# Editing a minibinder against the UPF0102 protein DCZ84_01225

The target is DCZ84_01225, a UPF0102 protein from the Parcubacteria group; the sequence shown may be one domain of it.

Target sequence: MSDTKKQKIGALGEEHVATELIRRGHKIVDRNYCKPWGELDIVSMHENCIHFIEVKTVTRVTSSPHDYEAFENIHPWKRKRLGRIVRTYLLDKRIGDSIDWQIDAVSVTLDPDGGLLAMDFLEDIIL

The site spans a helical stretch rich in basic residues, a strand bearing a tryptophan, and loops with acidic and hydrophobic side chains. A 63-residue minibinder meets it with helices 1 and 3.

Starting binder: SLDEVLEIVFNSFKEAILAGVPEERFQAVQQESVRRMEANGVPEDEIRFIVRYYRRRWLKRRR

Co-folded model of the target and the binder:
């Protein structure tokens, strides 16, 4: 799959997630926040809590429990990288200690035509 | 290495949170984790950030 097609699939997955977050009452605060050391896909606010949402989009029928379990057992380098970019964001936006935050993971499965097959939320994953 | 120290700290906190340990046990994990990070040169503001994150997760999960 070419890099351009992967970019389009990822962007479509993020749009599905953003739409669902809005339906759930989230306010989308930022998208695709990026620094040399990391990136955040979607940042939202819901019930005085900042949600750092990581989106993984795949384009096959093999949506499996392993995708969920993979997020729960984040690779050590990604735990450090994600922690650093979250800290950067909180400092950059001057977010005080009175506002809680959490990290959520969302797995999006699309059919080959881009239709939504599944969307699975794993809320408040522990790094 | 520093990465190995952080991995130990992250795992210790995660295990304590998932086990739902009482406050005394959580504070012991926190104390040892702070000691390890300080001994390995982790900046104080990063230590505070890490501790605050895991303590909030622990508080949220206990009842």
């Amino acid at each position: 799959m070419s890099d351009t097609k992967k970019q389009k699939i990822g962007a479509l997955g993020e749009e599905h997630v953003a739409t669902e977050l809005i339906r759930r009452g989230h306010k989308i605060v930022d998208r695709n926040y990026c620094k040399p050391w990391g990136e955040l896909d979607i940042v939202s606010m819901h019930e005085n809590c900042i949600h750092f949402i990581e989106v993984k989009t795949v384009t096959r029928v093999t949506s499996s429990p392993h995708d969920y379990e993979a997020f729960e057992n984040i690779h050590p380098w990604k735990r450090k990288r994600l922690g650093r970019i979250v800290r950067t964001y909180l400092l950059d936006k001057r977010i005080g200690d009175s506002i809680d935050w959490q990290i959520d993971a969302v797995s999006v499965t699309l059919d080959p035509d881009g239709g939504l097959l599944a969307m699975d939320f794993l809320e408040d994953i522990i790094l | 290495s520093l990465d190995e120290v952080l991995e130990i700290v992250f795992n210790s906190f995660k295990e304590a949170i998932l086990a739902g340990v009482p406050e005394e046990r959580f504070q012991a994990v926190q104390q040892e984790s702070v000691r390890r990070m300080e001994a390995n040169g982790v900046p104080e503001d990063e230590i505070r950030f890490i501790v605050r994150y895991y303590r909030r997760r622990w508080l949220k999960r206990r009842r």

All structures and binding changes here come from computation, not from laboratory measurement. Each mutant is compared with the parent sequence, meaning the best design so far. Below, residues numbered 72 or higher are the target's, and the rest are the binder's.

## L to Y at position 6

True or false: this edit would boost affinity for the target.

Prediction: True, modelled affinity goes up. In helix 1, L6 rests against target K80. Tyrosine keeps that contact and adds a hydrogen bond to R84, while binder F10 gains contact with K80 and E46 forms a salt bridge with R84. A ring with a polar tip plausibly suits these long, basic side chains. The edit is kept.

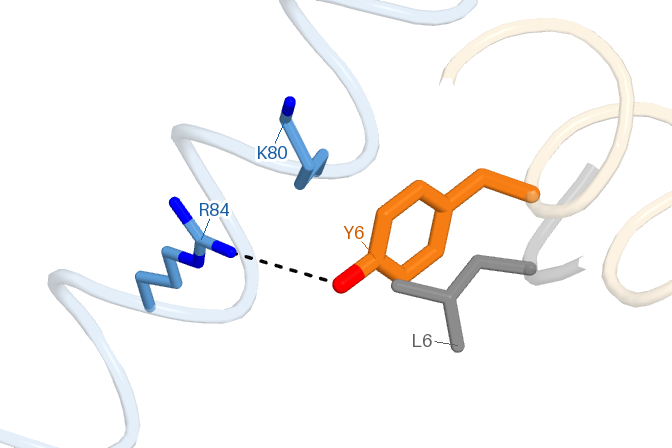
L to Y at position 6 beside K80 and R84, with the old side chain gray, the new one orange and target residues blue. Each close-up shows one of several predicted models, with close polar atoms joined by dashes; the text goes by what most predictions agree on, which may be fewer bonds.

## K to E at position 14

Is this mutant a stronger or weaker binder than the parent sequence?

Prediction: Much weaker, by computation. K14 in helix 1 lies against target I126 and hydrogen-bonds to the backbones of E72 and I126. The mutant cannot be placed reliably, perhaps because glutamate cannot donate those bonds. The edit is dropped.

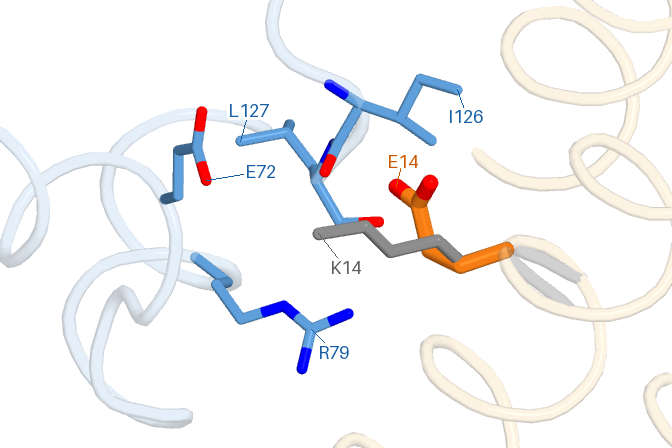
K to E at position 14, overlaid on the parent's pose, with target E72, R79, I126 and L127.

## D to I at position 45, E to Q at 46, R to K at 57

How would binding shift with these edits?

Prediction: It would likely weaken sharply. In the parent's helix 3, D45, E46 and R57 form salt bridges with target R87, R84 and D100 respectively, and R57 also bonds to the W101 backbone. No dependable complex emerges for the mutant. Lost charge pairing may contribute, but no edit is isolated, and none is kept.

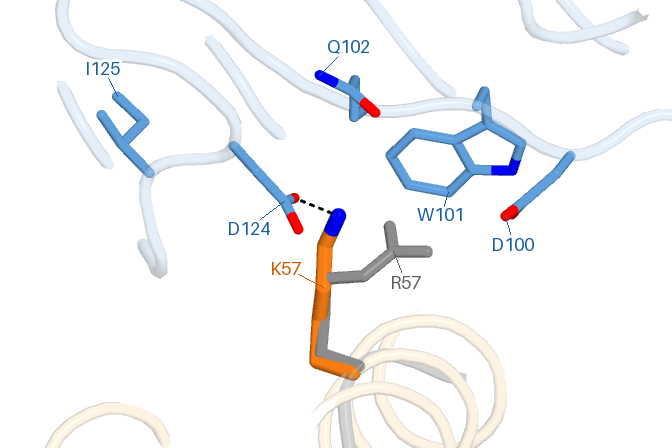
R to K at position 57, with target D100, W101 and D124.

## F to W at position 10, F to V at 49, R to H at 52

What verdict describes the binding consequence?

Prediction: Decline, and a steep one in the model. F10 lies against target R79 and K80, F49 covers R87, L90 and W101, and R52 pairs with D97. Resizing both phenylalanines could spoil the fit, though the mutant's placement is too uncertain to tell. The parent stays.

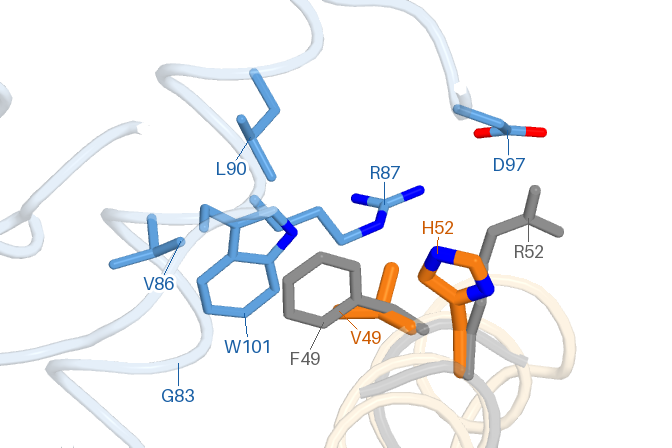
F to V at position 49 and R to H at 52, overlaid on the parent's pose, with target R87, L90, D97 and W101.

## I to V at position 17, D to G at 45

Is there any binding benefit from this pair?

Prediction: Yes, a predicted benefit. Valine preserves helix 1's contact with target I126, while glycine gives up the R87 salt bridge and only grazes that residue. Binder R57 gains contact with I126, K60 switches from D124 to D100, and K14 and R61 each lose a hydrogen bond to the target backbone. These mixed changes do not clearly explain the gain. Both edits carry forward.

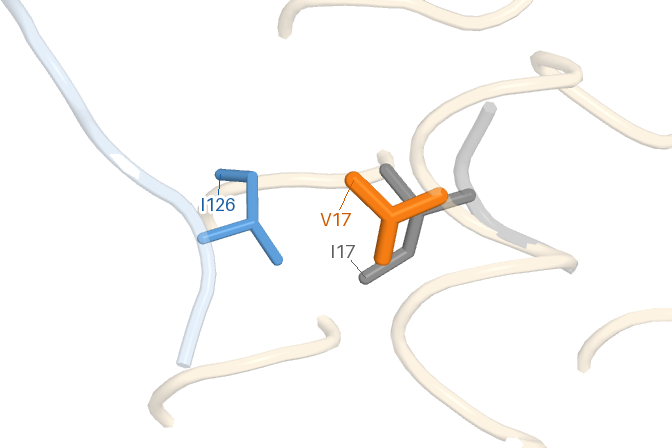
I to V at position 17, with target I126.

## R to A at position 52, Y to R at 54

True or false: these edits would boost affinity.

Prediction: False; computed affinity falls steeply. R52 pairs with target D97, while Y54 nestles against I126 and L127 and bonds to the L127 backbone. Arginine may be a poor substitute for a ring on that hydrophobic patch, but the edits are not separated and no reliable arrangement is found. Both are dropped.

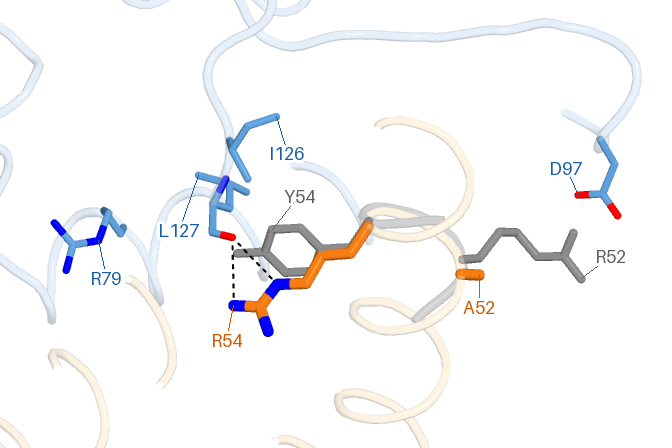
Y to R at position 54 and R to A at 52, with target R79, D97, I126 and L127.

## R to L at position 57

Does this mutant bind more strongly or more weakly than the parent sequence?

Prediction: More weakly, in the model. R57 bridges target D100 and D124, bonds to the W101 backbone and touches I126. Leucine keeps only the I126 contact, and binder R61 loses its D124 salt bridge as K60 gains one. This acidic corner seems to favor arginine's charge and multiple hydrogen-bond donors. R57 stays.

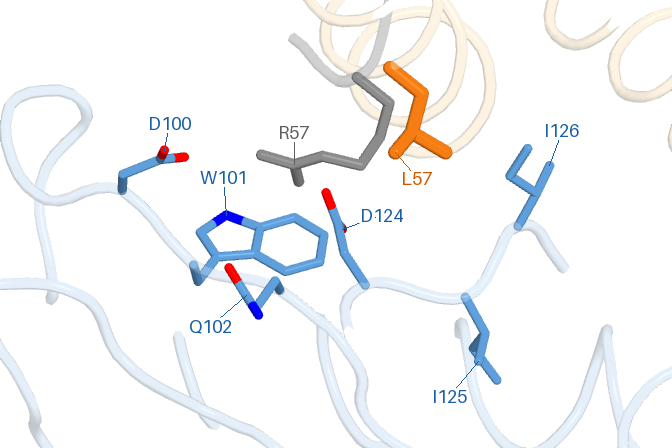
R to L at position 57, with target D100, W101, D124 and I126.

## Y to Q at position 6, R to H at 57

How would binding shift with this pair?

Prediction: It would likely weaken. Glutamine still touches target K80 but loses the R84 hydrogen bond. Histidine sits against D124 and I126 without arginine's salt bridges or its bond to W101. Either loss could matter, despite new bonds from binder R56 and K60. Neither edit is kept.

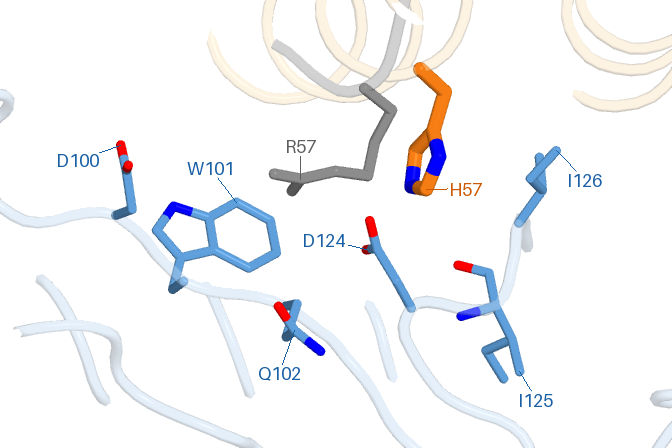
R to H at position 57, with target D100, W101, D124 and I126.

## K to Q at position 14, Y to W at 54, R to K at 56

What happens to binding?

Prediction: Decline, expected to be large. K14 and Y54 hold the target's last residues through packing and backbone hydrogen bonds, while R56 engages D100 and the D97 backbone. With no trustworthy structure for the mutant, the cause remains open. The parent stands.

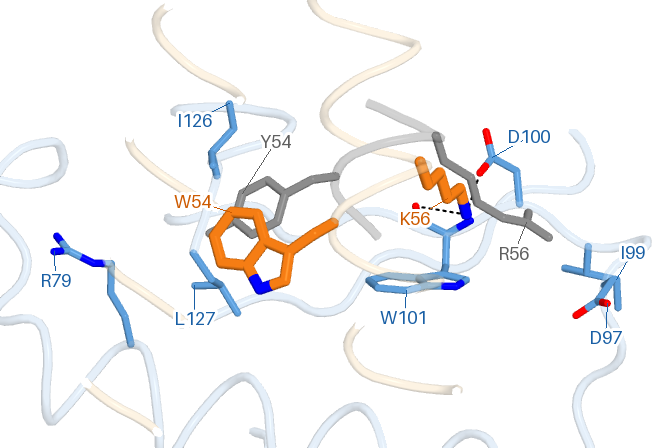
Y to W at position 54 and R to K at 56, with target D97, D100, I126 and L127.

## Y to H at position 6, Y to R at 53, R to K at 61

Does binding benefit from these edits?

Prediction: No, they are a major predicted liability. Y6 meets target K80 and R84, and R61 meets D124 and I126. Y53 lies against W101 and L127 and bonds to the I125 and L127 backbones, a dual role that flexible arginine may struggle to fill. The mutant has no convincing placement, so blame cannot be assigned. All three are discarded.

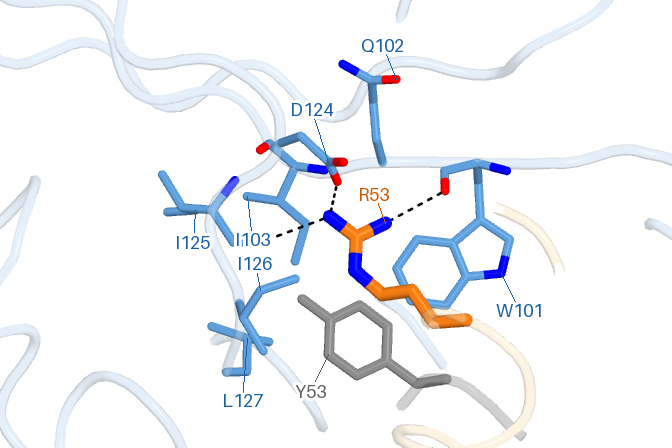
Y to R at position 53, with target W101, I125 and L127.

## K to L at position 60, R to K at 61

True or false: this pair would raise affinity.

Prediction: False; expected affinity goes down. Near the end of helix 3, K60 pairs with target D100, while R61 pairs with D124 and touches I126. Neither replacement holds a steady contact, suggesting that charge alone does not preserve the role of R61. The parent stays.

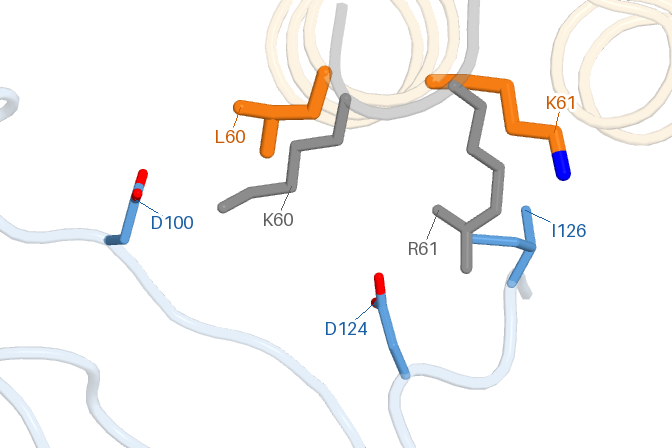
K to L at position 60 and R to K at 61, with target D100, D124 and I126.

## N to D at position 11, S to A at 12, R to G at 52

Is this mutant stronger or weaker than the parent sequence?

Prediction: Stronger, as modelled. At position 11 in helix 1, a hydrogen bond to target R79 becomes a salt bridge. Position 12 makes no lasting contact either way, though alanine generally favors helices. Glycine gives up the D97 salt bridge, and binder R56 trades its D97 backbone bond for packing against W101. The new charge pair is a plausible contributor but is not tested alone. All three carry forward.

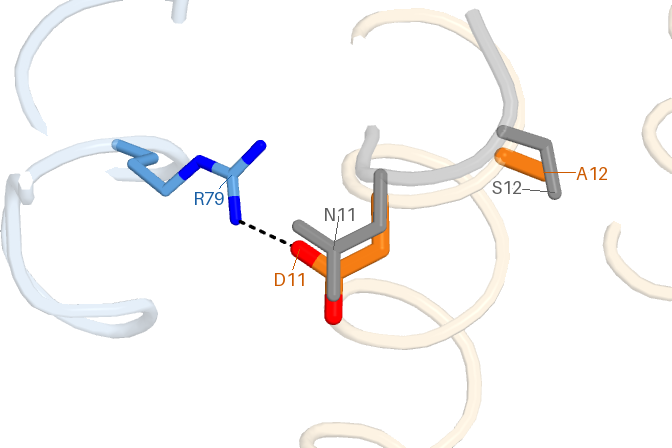
N to D at position 11 and S to A at 12, with target R79.

## E to D at position 46, R to K at 56

How would binding shift if the binder took on these edits?

Prediction: It would likely weaken greatly. Aspartate keeps the salt bridge to target R84 and adds one to R87. Lysine still pairs with D100 but leaves W101, and binder V17 loses I126. The lost packing may outweigh the added charge pair, although the contacts hardly explain so large a drop. Neither edit is kept.

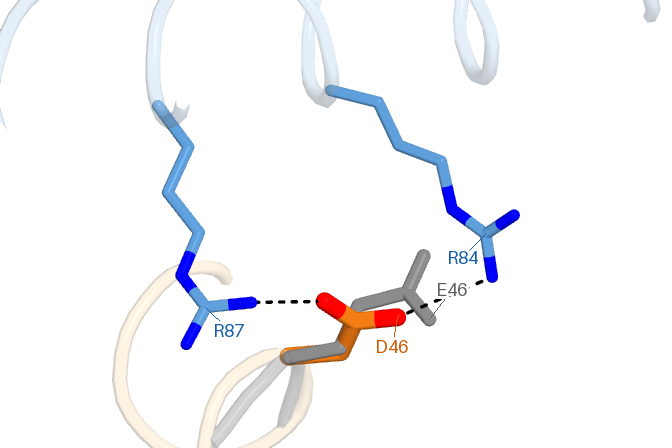
E to D at position 46, with target R84 and R87.

## F to Y at position 10, K to M at 14, R to K at 57

Which verdict sums up the effect on binding?

Prediction: Decline, computed to be severe. Tyrosine retains the contacts with target R79 and K80. Methionine touches I126 but loses the backbone bonds to E72 and I126, while lysine at 57 keeps only the D124 salt bridge. Binder V17 and R61 also lose contacts. A thinner polar network is a plausible joint cause. The parent stands.

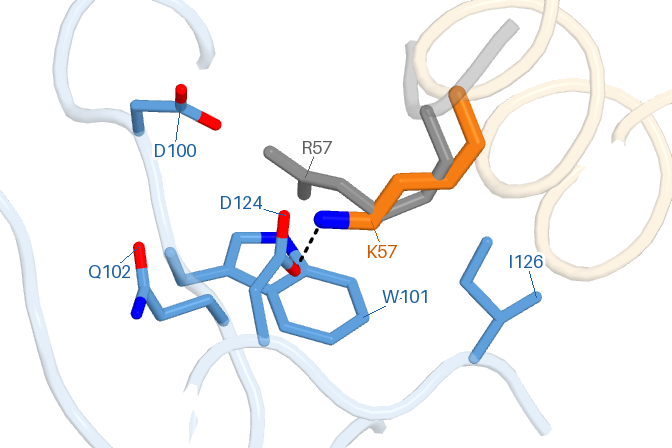
R to K at position 57, with target D100, W101, D124 and I126.

## F to D at position 10, F to R at 49, Y to F at 53

Any binding benefit from this mutant?

Prediction: None; it is a serious predicted liability. Charges replace the rings resting on target R79 and K80 and on G83, R87, L90 and W101, while position 53 loses its hydroxyl near I125 and L127. Any of these might explain why no credible complex forms in the model. All are dropped.

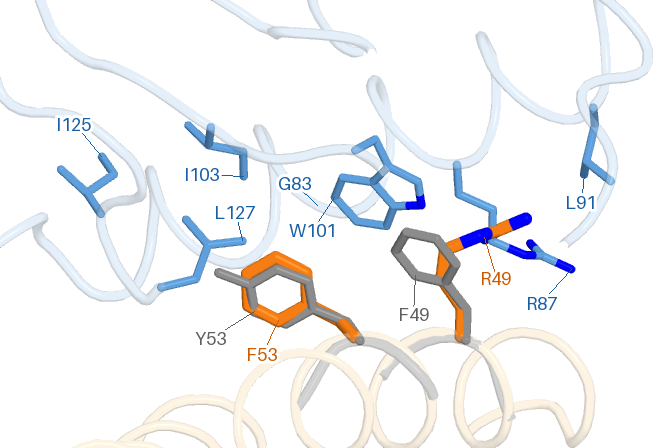
F to R at position 49 and Y to F at 53, overlaid on the parent's pose, with target R87, W101, I125 and L127.

## Y to F at position 53

True or false: this edit alone would boost affinity.

Prediction: False; modelled affinity drops sharply. Only the hydroxyl is removed, yet the binder can no longer be placed with confidence. Phenylalanine could in principle still lie against target W101 and L127, so the hydrogen bonds to the I125 and L127 backbones appear crucial. Y53 stays.

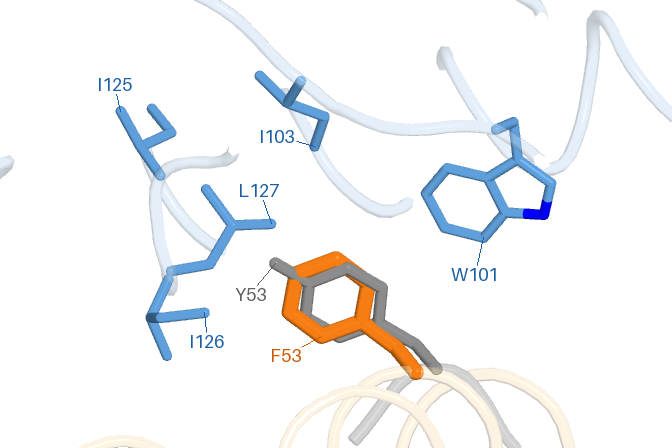
Y to F at position 53, with target W101, I125 and L127.

## Y to F at position 6, V to K at 17, E to N at 46

Is this a stronger or weaker binder than the parent sequence?

Prediction: Far weaker, by computation. Position 6 loses its hold on target K80 and R84, lysine only brushes I126 where valine packed, and position 46 swaps its R84 salt bridge for a hydrogen bond to R87. Binder D3 moves from K80 to R84 and E7 leaves P76, suggesting that together the edits shift helix 1. None is kept.

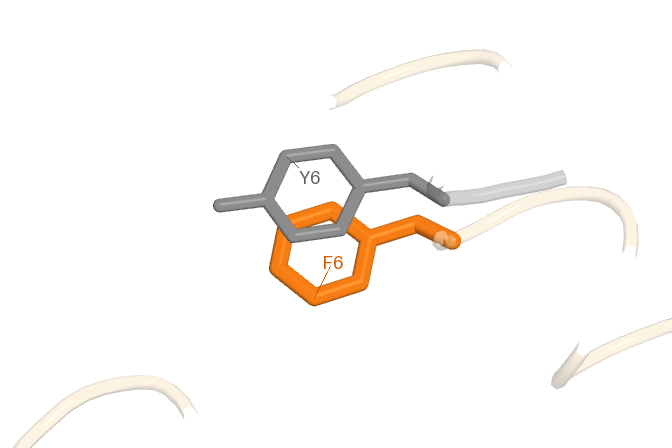
Y to F at position 6, with the parent overlaid on the new pose and no target residue near enough to draw.

## What this target wants from a binder

The best design overall combines L to Y at position 6, N to D at 11, S to A at 12, I to V at 17, D to G at 45 and R to G at 52. It is predicted to bind far better than the starting binder, with a confidently modelled interface.

Final binder: SLDEVYEIVFDAFKEAVLAGVPEERFQAVQQESVRRMEANGVPEGEIRFIVGYYRRRWLKRRR

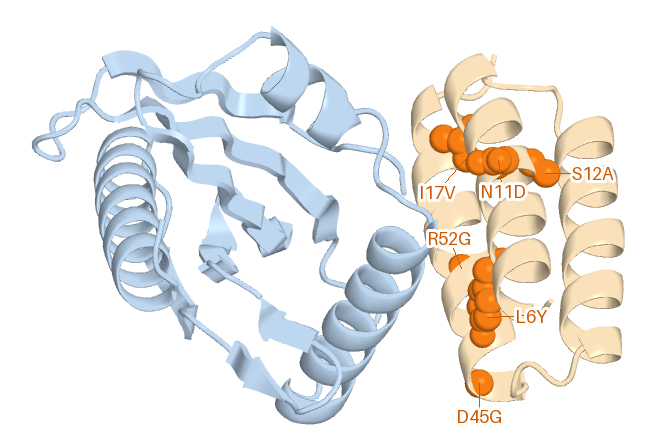
The final complex, with the target pale blue, the binder pale orange and side chains that differ from the start as orange spheres.

At the target's chain end, the predictions favor side chains that both pack and hydrogen-bond to backbone. Single edits support tyrosine at binder position 53 and lysine at 14, while Y54 and a small hydrophobic residue at 17 have support only from combined edits. Facing target D100 and D124, they favor arginine at 57, accompanied by R56, K60 and R61.

Along the target's basic helix, the favored design uses rings and acids: tyrosine at 6, phenylalanine at 10 and 49, and D3, D11 and E46 paired with target K80, R79 and R84. The salt bridges from positions 45 and 52 appear dispensable in the combinations kept.

The predictions argue against removing the Y53 hydroxyl, reversing the charge at 14 or putting leucine at 57. Conservative swaps also deserve caution: every mutant that replaces an interface arginine with lysine fares worse, although each carries other edits too.